Client: Which surface does this nanobody cover on its target, a thioredoxin family protein?

The target sequence: MNVGIVFFGASWCRPCKAAWPLTQRMAEEFGVALDYVDVEYGDNRANDVTAIPTVRAYDEHGDMVAEIRGNVSQGQLDAFFGELS

The starting nanobody: EVQLVESGGGLVQAGDSLRLSCTASGRIPRRAAMAWFRQAPGKEREFVSVIILKFNYTDYADSVRGRFSISADSAKNTVYLQMNSLKPEDTAVYYCAVGEIRGGKDPYEEDAYDHWGQGTQVTVSS

The two are predicted to dock like this:
């Protein structure tokens, strides 16, 4: 399954600052595309985000197939990326 | 204009718990940050805790993490600070603050906040 990963955060979000480099390393390791979306700007994908940080995987049709909401640790990322294979 | 009134301060002994309340005179938007700051004698005012309802976001200063808990009741326009395991070092005037977080404002900094309460004194004796 071809997926794209989106990390939703904000510049002031201290947990996001910790989670972003972990997410970057995992995306690189699995060879998948990763975007950063700041929830304060007008990206439509952020419209229904209710926790930060949030990490989502979208398939080639734009459907969300996996999500970590609000608690993005290495263990959560391991499980999240494990679901994509 | 939003007015903020803190209550719940007092004199307690080390190890006690205390709950502070901050009630706003008008509706607080869900995007608003609601925060507690404190100022101890002879020190600069410092960040204690923040809540932002839109993002289910809470955070704490390291000195209070695990002991203090912030929550909000949006129906009552009220934010709470539950303070457990109080120490003499927690003695301070506690201030409630509200601000809309836009355009790179940092909710951990005082300048993000447009409205401030008058403060409530918390004194923790040893």
């Amino acid at each position: 399954m071809n997926v794209g990963i989106v990390f939703f955060g904000a510049s002031w979000c201290r947990p996001c600052k910790a989670a972003w480099p972990l997410t970057q390393r995992m995306a690189e390791e699995f060879g998948v595309a990763l975007d950063y979306v700041d929830v304060e700007y007008g990206d439509n994908r952020a419209n229904d985000v209710t926790a930060i940080p949030t990490v989502r995987a979208y398939d080639e049709h734009g459907d969300m197939v996996a999500e970590i909401r609000g608690n993005v640790s290495q263990g959560q990322l391991d499980a999240f990326f494990g679901e994509l294979s | 204009e939003v007015q903020l009134v803190e209550s719940g301060g007092g004199l307690v002994q080390a190890g006690d718990s205390l709950r502070l309340s901050c009630t706003a005179s008008g509706r607080i938007p869900r995007r608003a940050a609601m925060a507690w700051f404190r100022q101890a004698p002879g020190k600069e005012r410092e960040f204690v805790s923040v809540i932002i309802l839109k993002f289910n976001y809470t955070d704490y200063a390291d000195s209070v993490r695990g002991r203090f808990s912030i929550s909000a009741d949006s129906a009552k326009n009220t934010v709470y600070l539950q303070m457990n395991s109080l120490k003499p070092e927690d003695t301070a005037v506690y201030y409630c603050a509200v601000g809309e977080i836009r355009g790179g404002k940092d909710p951990y900094e005082e300048d993000a906040y447009d409205h401030w309460g008058q403060g409530t004194q918390v004194t923790v004796s040893s």

Consultant: It covers the stretch from target W12 to P15 and an adjoining hydrophobic patch at target V39 and I52, using its CDR2 and CDR3 loops. Numbering is sequential along each chain, without an antibody scheme. Every structure here is a computer model, and every binding effect is predicted from those models rather than measured.

Client: In CDR2, binder F55 rests against target V39 and I52. Binder Y57 contacts target W12, C13, P15 and I52 and hydrogen-bonds to the R14 backbone. Would F55V with Y57W leave binding unaffected?

Consultant: No, predicted binding drops steeply, and no reliable bound arrangement emerges. Shrinking one aromatic side chain while enlarging the other probably spoils the fit, though the pair cannot apportion blame.

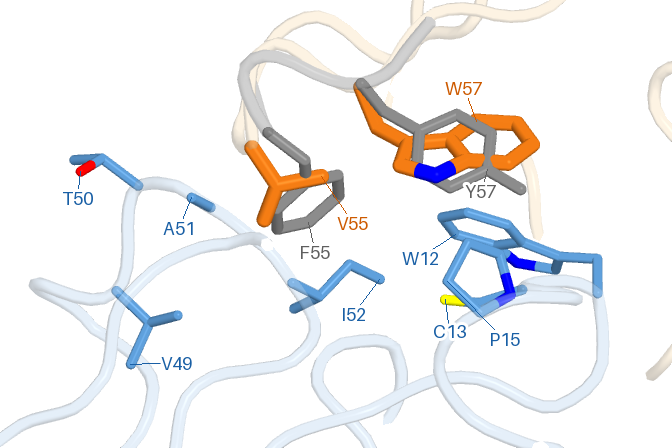
F55V and Y57W near target W12, C13, P15 and V49 to I52, with old side chains gray, new ones orange and target residues blue. The close-ups each come from a single predicted structure, whose polar contacts are dashed; the discussion ignores those that don't recur across predictions.

Client: What affinity change is expected for Y57W alone, replacing that same tyrosine beside target W12?

Consultant: A decrease, though smaller than for the pair. The placement is again uncertain. Tryptophan may be too bulky here, and it lacks tyrosine's hydroxyl. The comparison suggests F55V does additional harm.

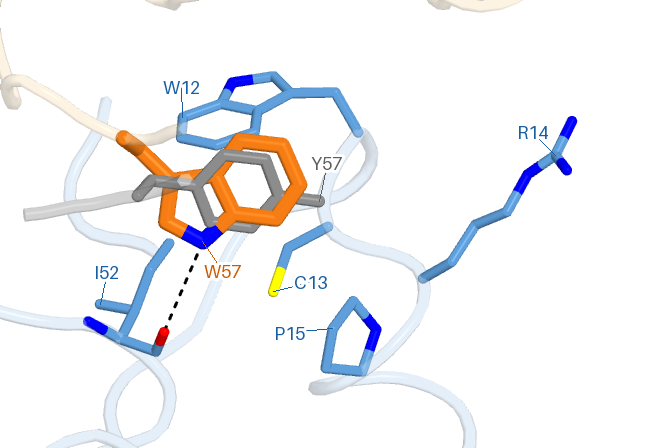
Y57W beside target W12 to P15 and I52.

Client: In CDR2, binder L53 has no persistent target contact and N56 grazes target T50. Does L53P with N56D sacrifice binding strength?

Consultant: No, predicted strength improves, and this becomes the working design. D56 meets target A51 and forms a salt bridge with R69, while binder F55 gains a backbone-to-backbone hydrogen bond with target I52. P53 stays off the target but may stiffen the loop. The charge pairing is a plausible cause, although neither mutation is isolated.

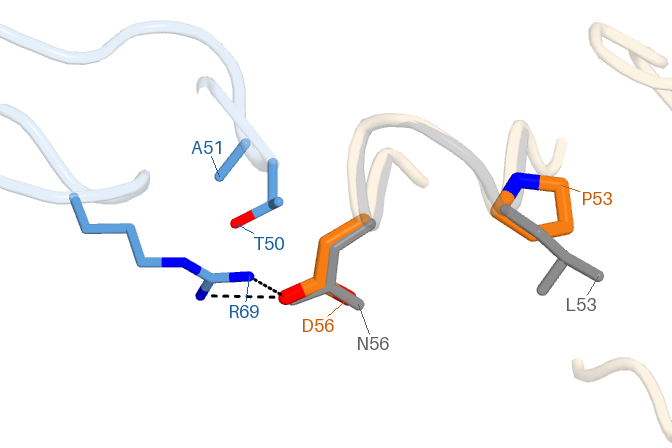
N56D and L53P, with target T50, A51 and R69.

Client: Binder F55 lies against target V39 and I52, and Y108 in CDR3 against target R14. Is it true that F55M with Y108D would leave binding unaffected?

Consultant: No, modelled binding falls sharply. M55 keeps target I52 but loses V39, and D108 makes no lasting contact. Binder Y57 loses target R14 and P15. New hydrogen bonds from binder R31 and Y57 to the target backbone apparently cannot replace what the two rings supplied.

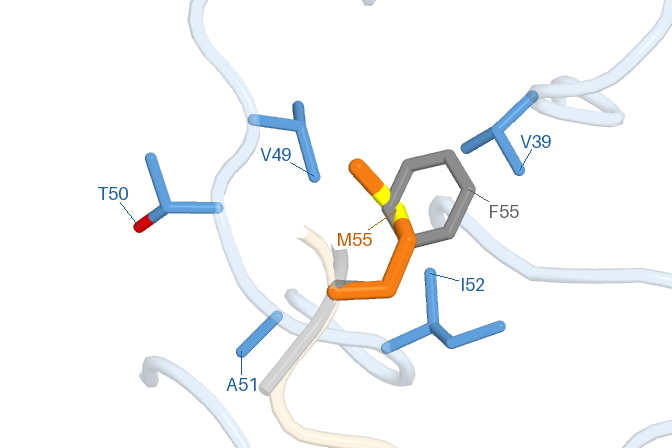
F55M near target V39 and V49 to I52.

Client: What affinity change is expected if those same contacts, to target V39, I52 and R14, are altered by F55T with Y108D?

Consultant: A large decrease, with no trustworthy docking. Small, polar threonine seems poorly suited to a hydrophobic patch, but Y108D is shared with the previous variant and could contribute to both losses.

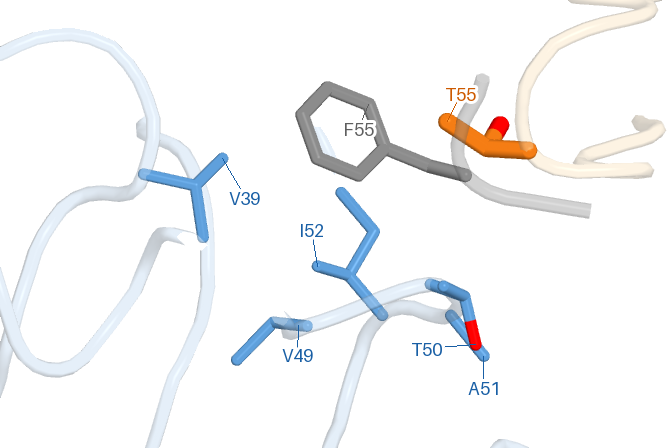
F55T, laid onto the earlier design's pose, near target V39 and V49 to I52.

Client: Binder M34 in CDR1 makes no regular contact with the target. Does M34L sacrifice strength?

Consultant: No, predicted strength is preserved, and the working design keeps methionine. L34 also stays off the target, so this hydrophobic swap probably matters little. A hydrogen bond appears between the binder G104 backbone and target Y41, without evident benefit.

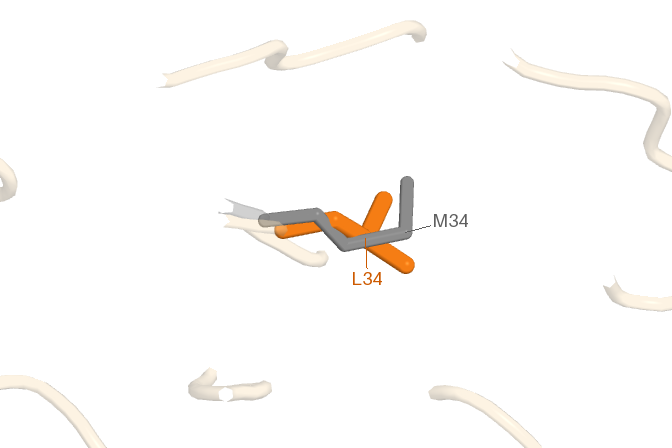
M34L, with no target residue close enough to draw.

Client: Back to binder F55, on target V39 and I52, and Y108, on target R14. Would F55Y with Y108S leave binding unaffected?

Consultant: Yes, essentially unaffected in the prediction, so neither is adopted. Y55 retains phenylalanine's contacts, while S108 lets go of the target. Binder K54 gains a hydrogen bond to the target V49 backbone. Target R14 loses its bond to binder Y57 and pairs with D62, although binder R65 brings a like charge close. This suggests the ring at 55 matters more than the one at 108.

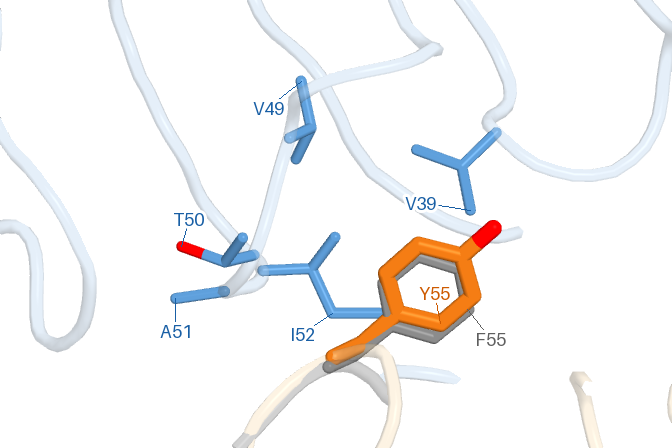
F55Y near target V39 and V49 to I52.

Client: Next to binder F55 on its hydrophobic patch, D56 touches target A51 and pairs with R69. What is the expected affinity change for F55G with D56E?

Consultant: A large decrease, and the complex cannot be placed with confidence. Glycine removes the ring and loosens the backbone, while glutamate lengthens the acid. Either could unsettle CDR2.

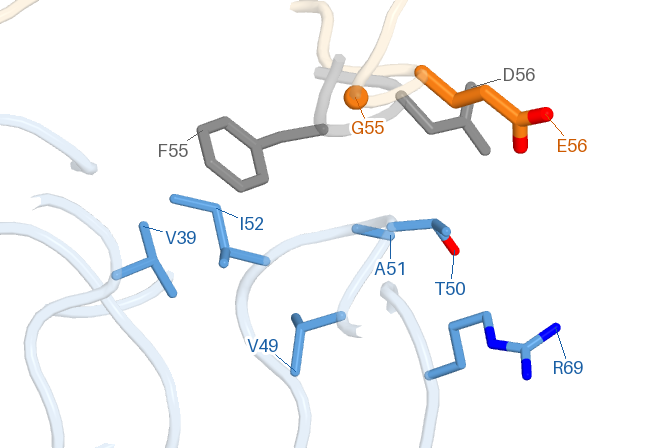
F55G and D56E, with target V39, V49 to I52 and R69.

Client: Binder D59 in CDR2 only brushes target R14 and P15. Does D59E sacrifice strength?

Consultant: No, computed strength holds about level, and D59 stays. The longer E59 lies against target R14, and binder Y108 gains contact and a backbone hydrogen bond with target W12. Binder R65 also approaches R14, and that repulsion may offset the gains.

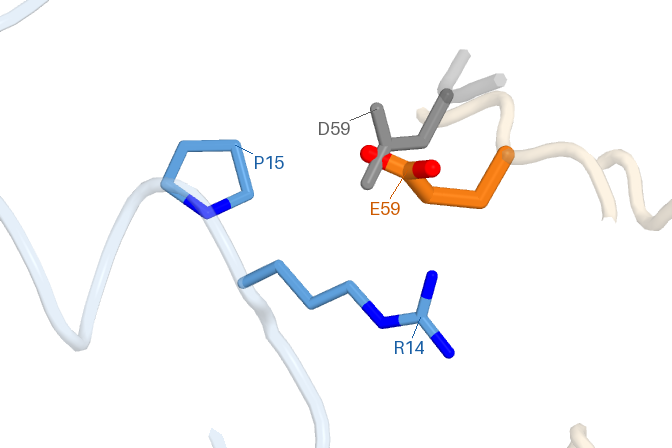
D59E beside target R14 and P15.

Client: Binder G103 in CDR3 skims target E40 and Y41. Is it true that G103P would leave binding unaffected?

Consultant: No, predicted binding rises, and G103P joins the working design. Proline nestles against both residues, although binder I101 loses target W12. Its compact ring probably adds a useful surface while restraining a flexible loop.

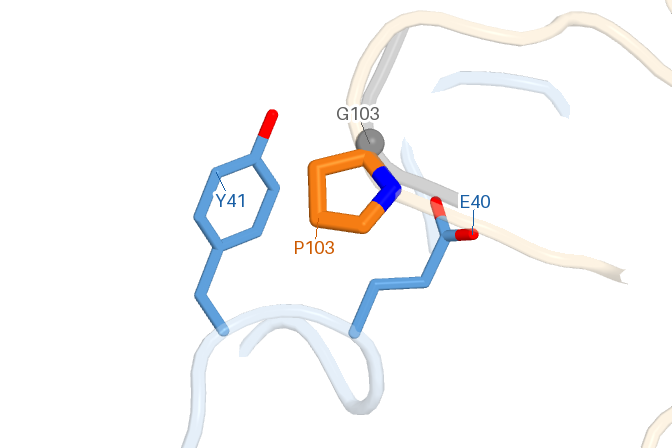
G103P beside target E40 and Y41.

Client: Binder D106 in CDR3 has only marginal contact with target W12. What is the expected affinity change for D106K?

Consultant: An increase, so it is carried forward. K106 itself remains marginal. Elsewhere, binder R31 hydrogen-bonds to the backbone of target V39, and binder K54 to that of N47 and V49. Binder Y57 loses target R14 and P15, and Y108 loses R14. The benefit looks indirect, perhaps a reseating of the loops or a better charge match to this acid-rich target.

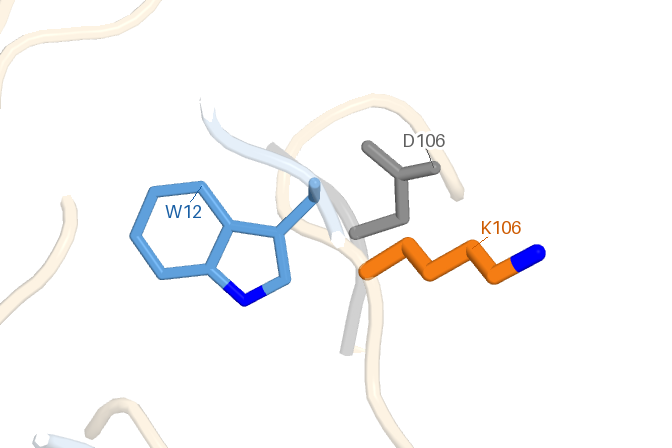
D106K near target W12.

Client: Binder F55 now contacts target V39, V49, A51 and I52, while G104 in CDR3 grazes target E40. Does F55W with G104P sacrifice strength?

Consultant: Yes, a great deal in the prediction. W55 reaches target W12 but loses V49, and P104 has no stable contact. Binder K106 settles against W12, yet the bonds from binder R31 to target V39 and binder K54 to target V49 disappear. The larger ring may displace CDR2, or proline may distort CDR3.

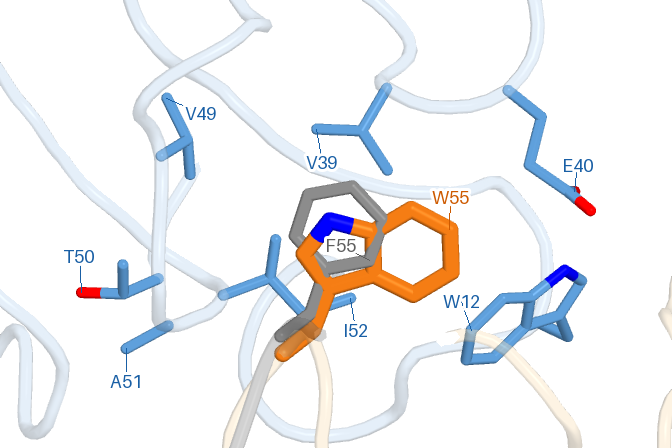
F55W among target W12, V39, E40 and V49 to I52.

Client: Binder R102 in CDR3 is only just in touch with target E40. Would R102Q leave binding unaffected?

Consultant: Yes, predicted binding is essentially unchanged, and R102 stays. Glutamine is equally peripheral. Opposite charges can be neighbours without forming a useful salt bridge, which seems the case here.

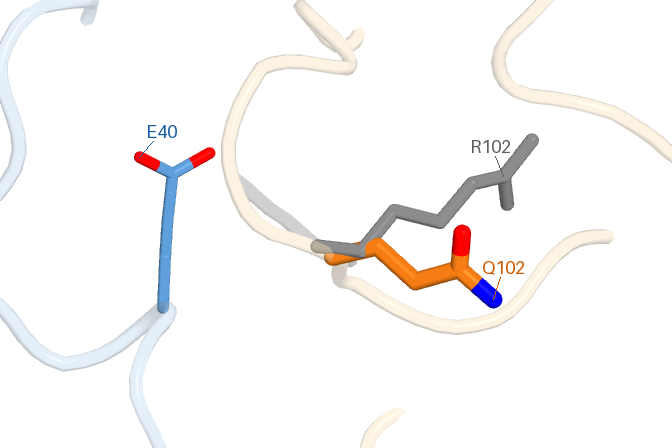
R102Q near target E40.

Client: Binder R30 in CDR1 brushes target N47. What affinity change is expected for R30S?

Consultant: None to speak of, so the working design is unchanged. Serine gives up that faint contact, which presumably contributes little.

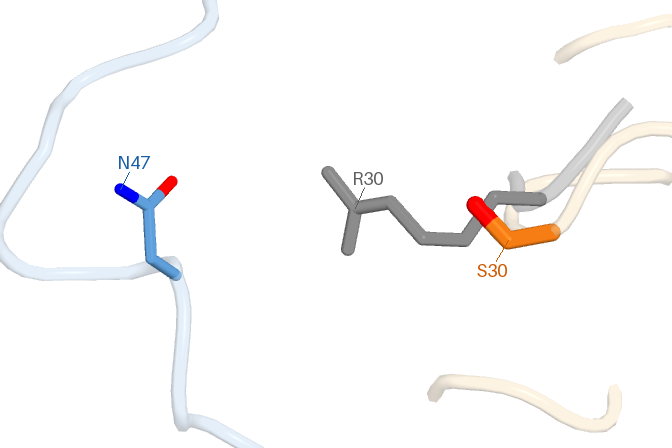
R30S near target N47.

Client: Binder M34 still has no lasting target contact. Does M34L sacrifice strength in the present working design?

Consultant: No, modelled strength is again preserved, and it is not adopted. Leucine remains away from the interface, consistent with a position that tolerates either hydrophobic side chain.

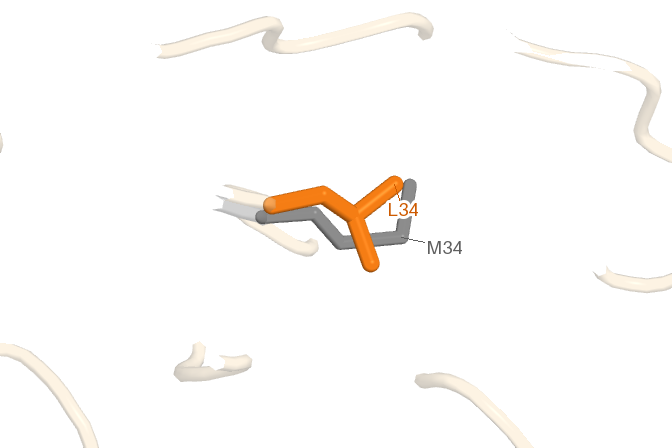
M34L in the updated design, with no target residue near enough to draw.

Client: Binder D56 still touches target A51 and pairs with R69. Is it true that D56E alone would leave binding unaffected?

Consultant: No, predicted binding drops. E56 keeps the salt bridge but loses A51. Charge alone therefore seems insufficient: the shorter aspartate can reach the arginine while staying snug against the target.

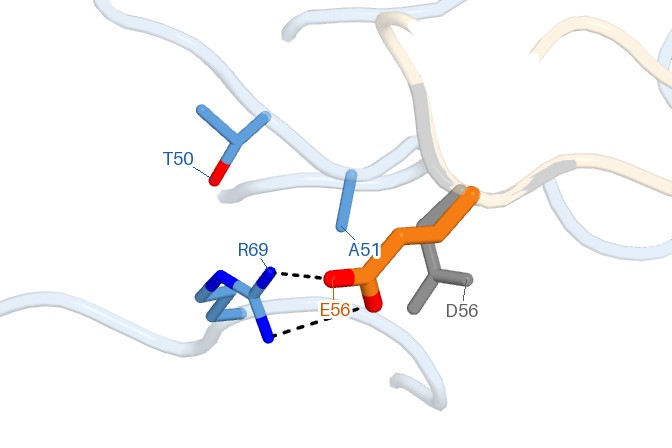
D56E with target T50, A51 and R69.

Client: The binder's own I52, in CDR2, leans on target W12. What is the expected affinity change for I52L?

Consultant: Nothing appreciable, and isoleucine stays. Leucine makes the same contact, suggesting that the tryptophan accepts either branching pattern at this size.

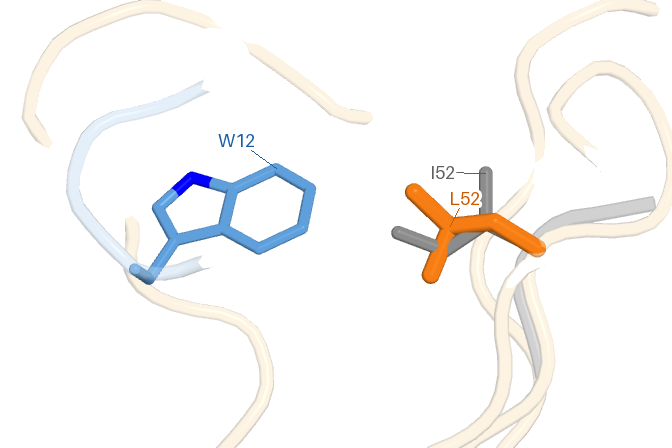
Binder I52L beside target W12.

Client: Binder P103 sits against target E40 and Y41. Does P103Y sacrifice strength?

Consultant: Yes, the predicted loss is large. Tyrosine touches and hydrogen-bonds to Y41 but leaves E40. The new bond probably cannot make up for proline's compact fit and backbone restraint.

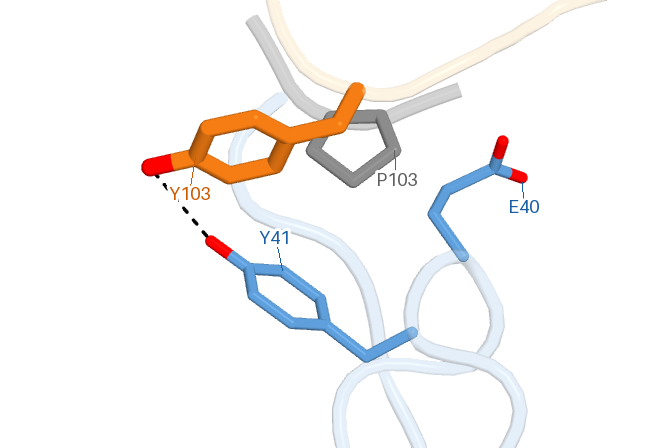
P103Y beside target E40 and Y41.

Client: Would R30Y, replacing the binder arginine that grazes target N47, leave binding unaffected?

Consultant: Yes, essentially unaffected by prediction, and it is not kept. Tyrosine also just skims N47. With arginine, serine and tyrosine all comparable, this position appears to lie at the fringe.

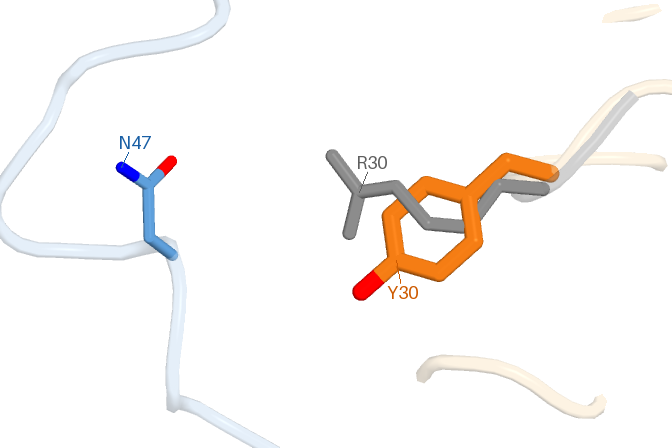
R30Y near target N47.

Client: Which design is best overall?

Consultant: The one carrying L53P, N56D, G103P and D106K. Its predicted binding is far better than the starting nanobody's, and its interface is modelled with confidence.

Its sequence: EVQLVESGGGLVQAGDSLRLSCTASGRIPRRAAMAWFRQAPGKEREFVSVIIPKFDYTDYADSVRGRFSISADSAKNTVYLQMNSLKPEDTAVYYCAVGEIRPGKKPYEEDAYDHWGQGTQVTVSS

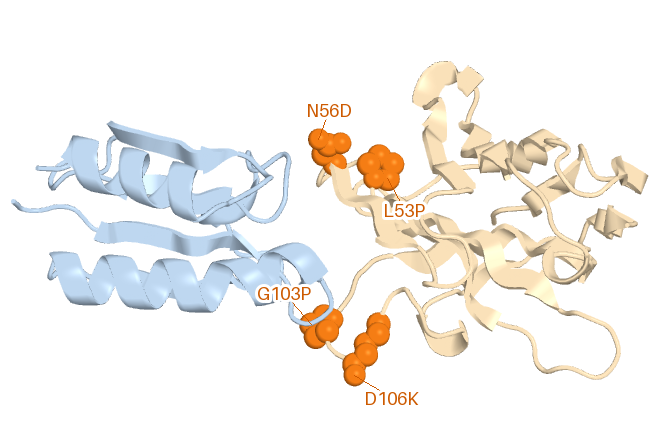
The whole final complex, with the target pale blue, the binder pale orange and side chains that differ from the start as orange spheres.

Client: What does this target want from a binder?

Consultant: The predictions favor a CDR2 of closely matched side chains. That means phenylalanine, or possibly tyrosine, at binder 55 over target V39, V49, A51 and I52; aspartate at 56 against A51 and R69; and tyrosine at 57 against W12, C13 and I52. Target W12 also receives hydrophobic contact from binder P107 and from isoleucine or leucine at binder 52.

Around that core, they favor proline at binder 103 against target E40 and Y41, lysine over aspartate at 106, and proline at 53, though only as paired with D56. Binder R31 and K54 supply hydrogen bonds to the target backbone, and framework D62 pairs with target R14, but none of these is varied directly. Binder 30, 34, 59 and 102 tolerate the substitutions tried.

The predictions argue against tryptophan at 57, glutamate at 56 and tyrosine at 103. Small, flexible or oversized replacements at 55 also look risky, as do Y108D and G104P, though all of that evidence comes from paired mutations.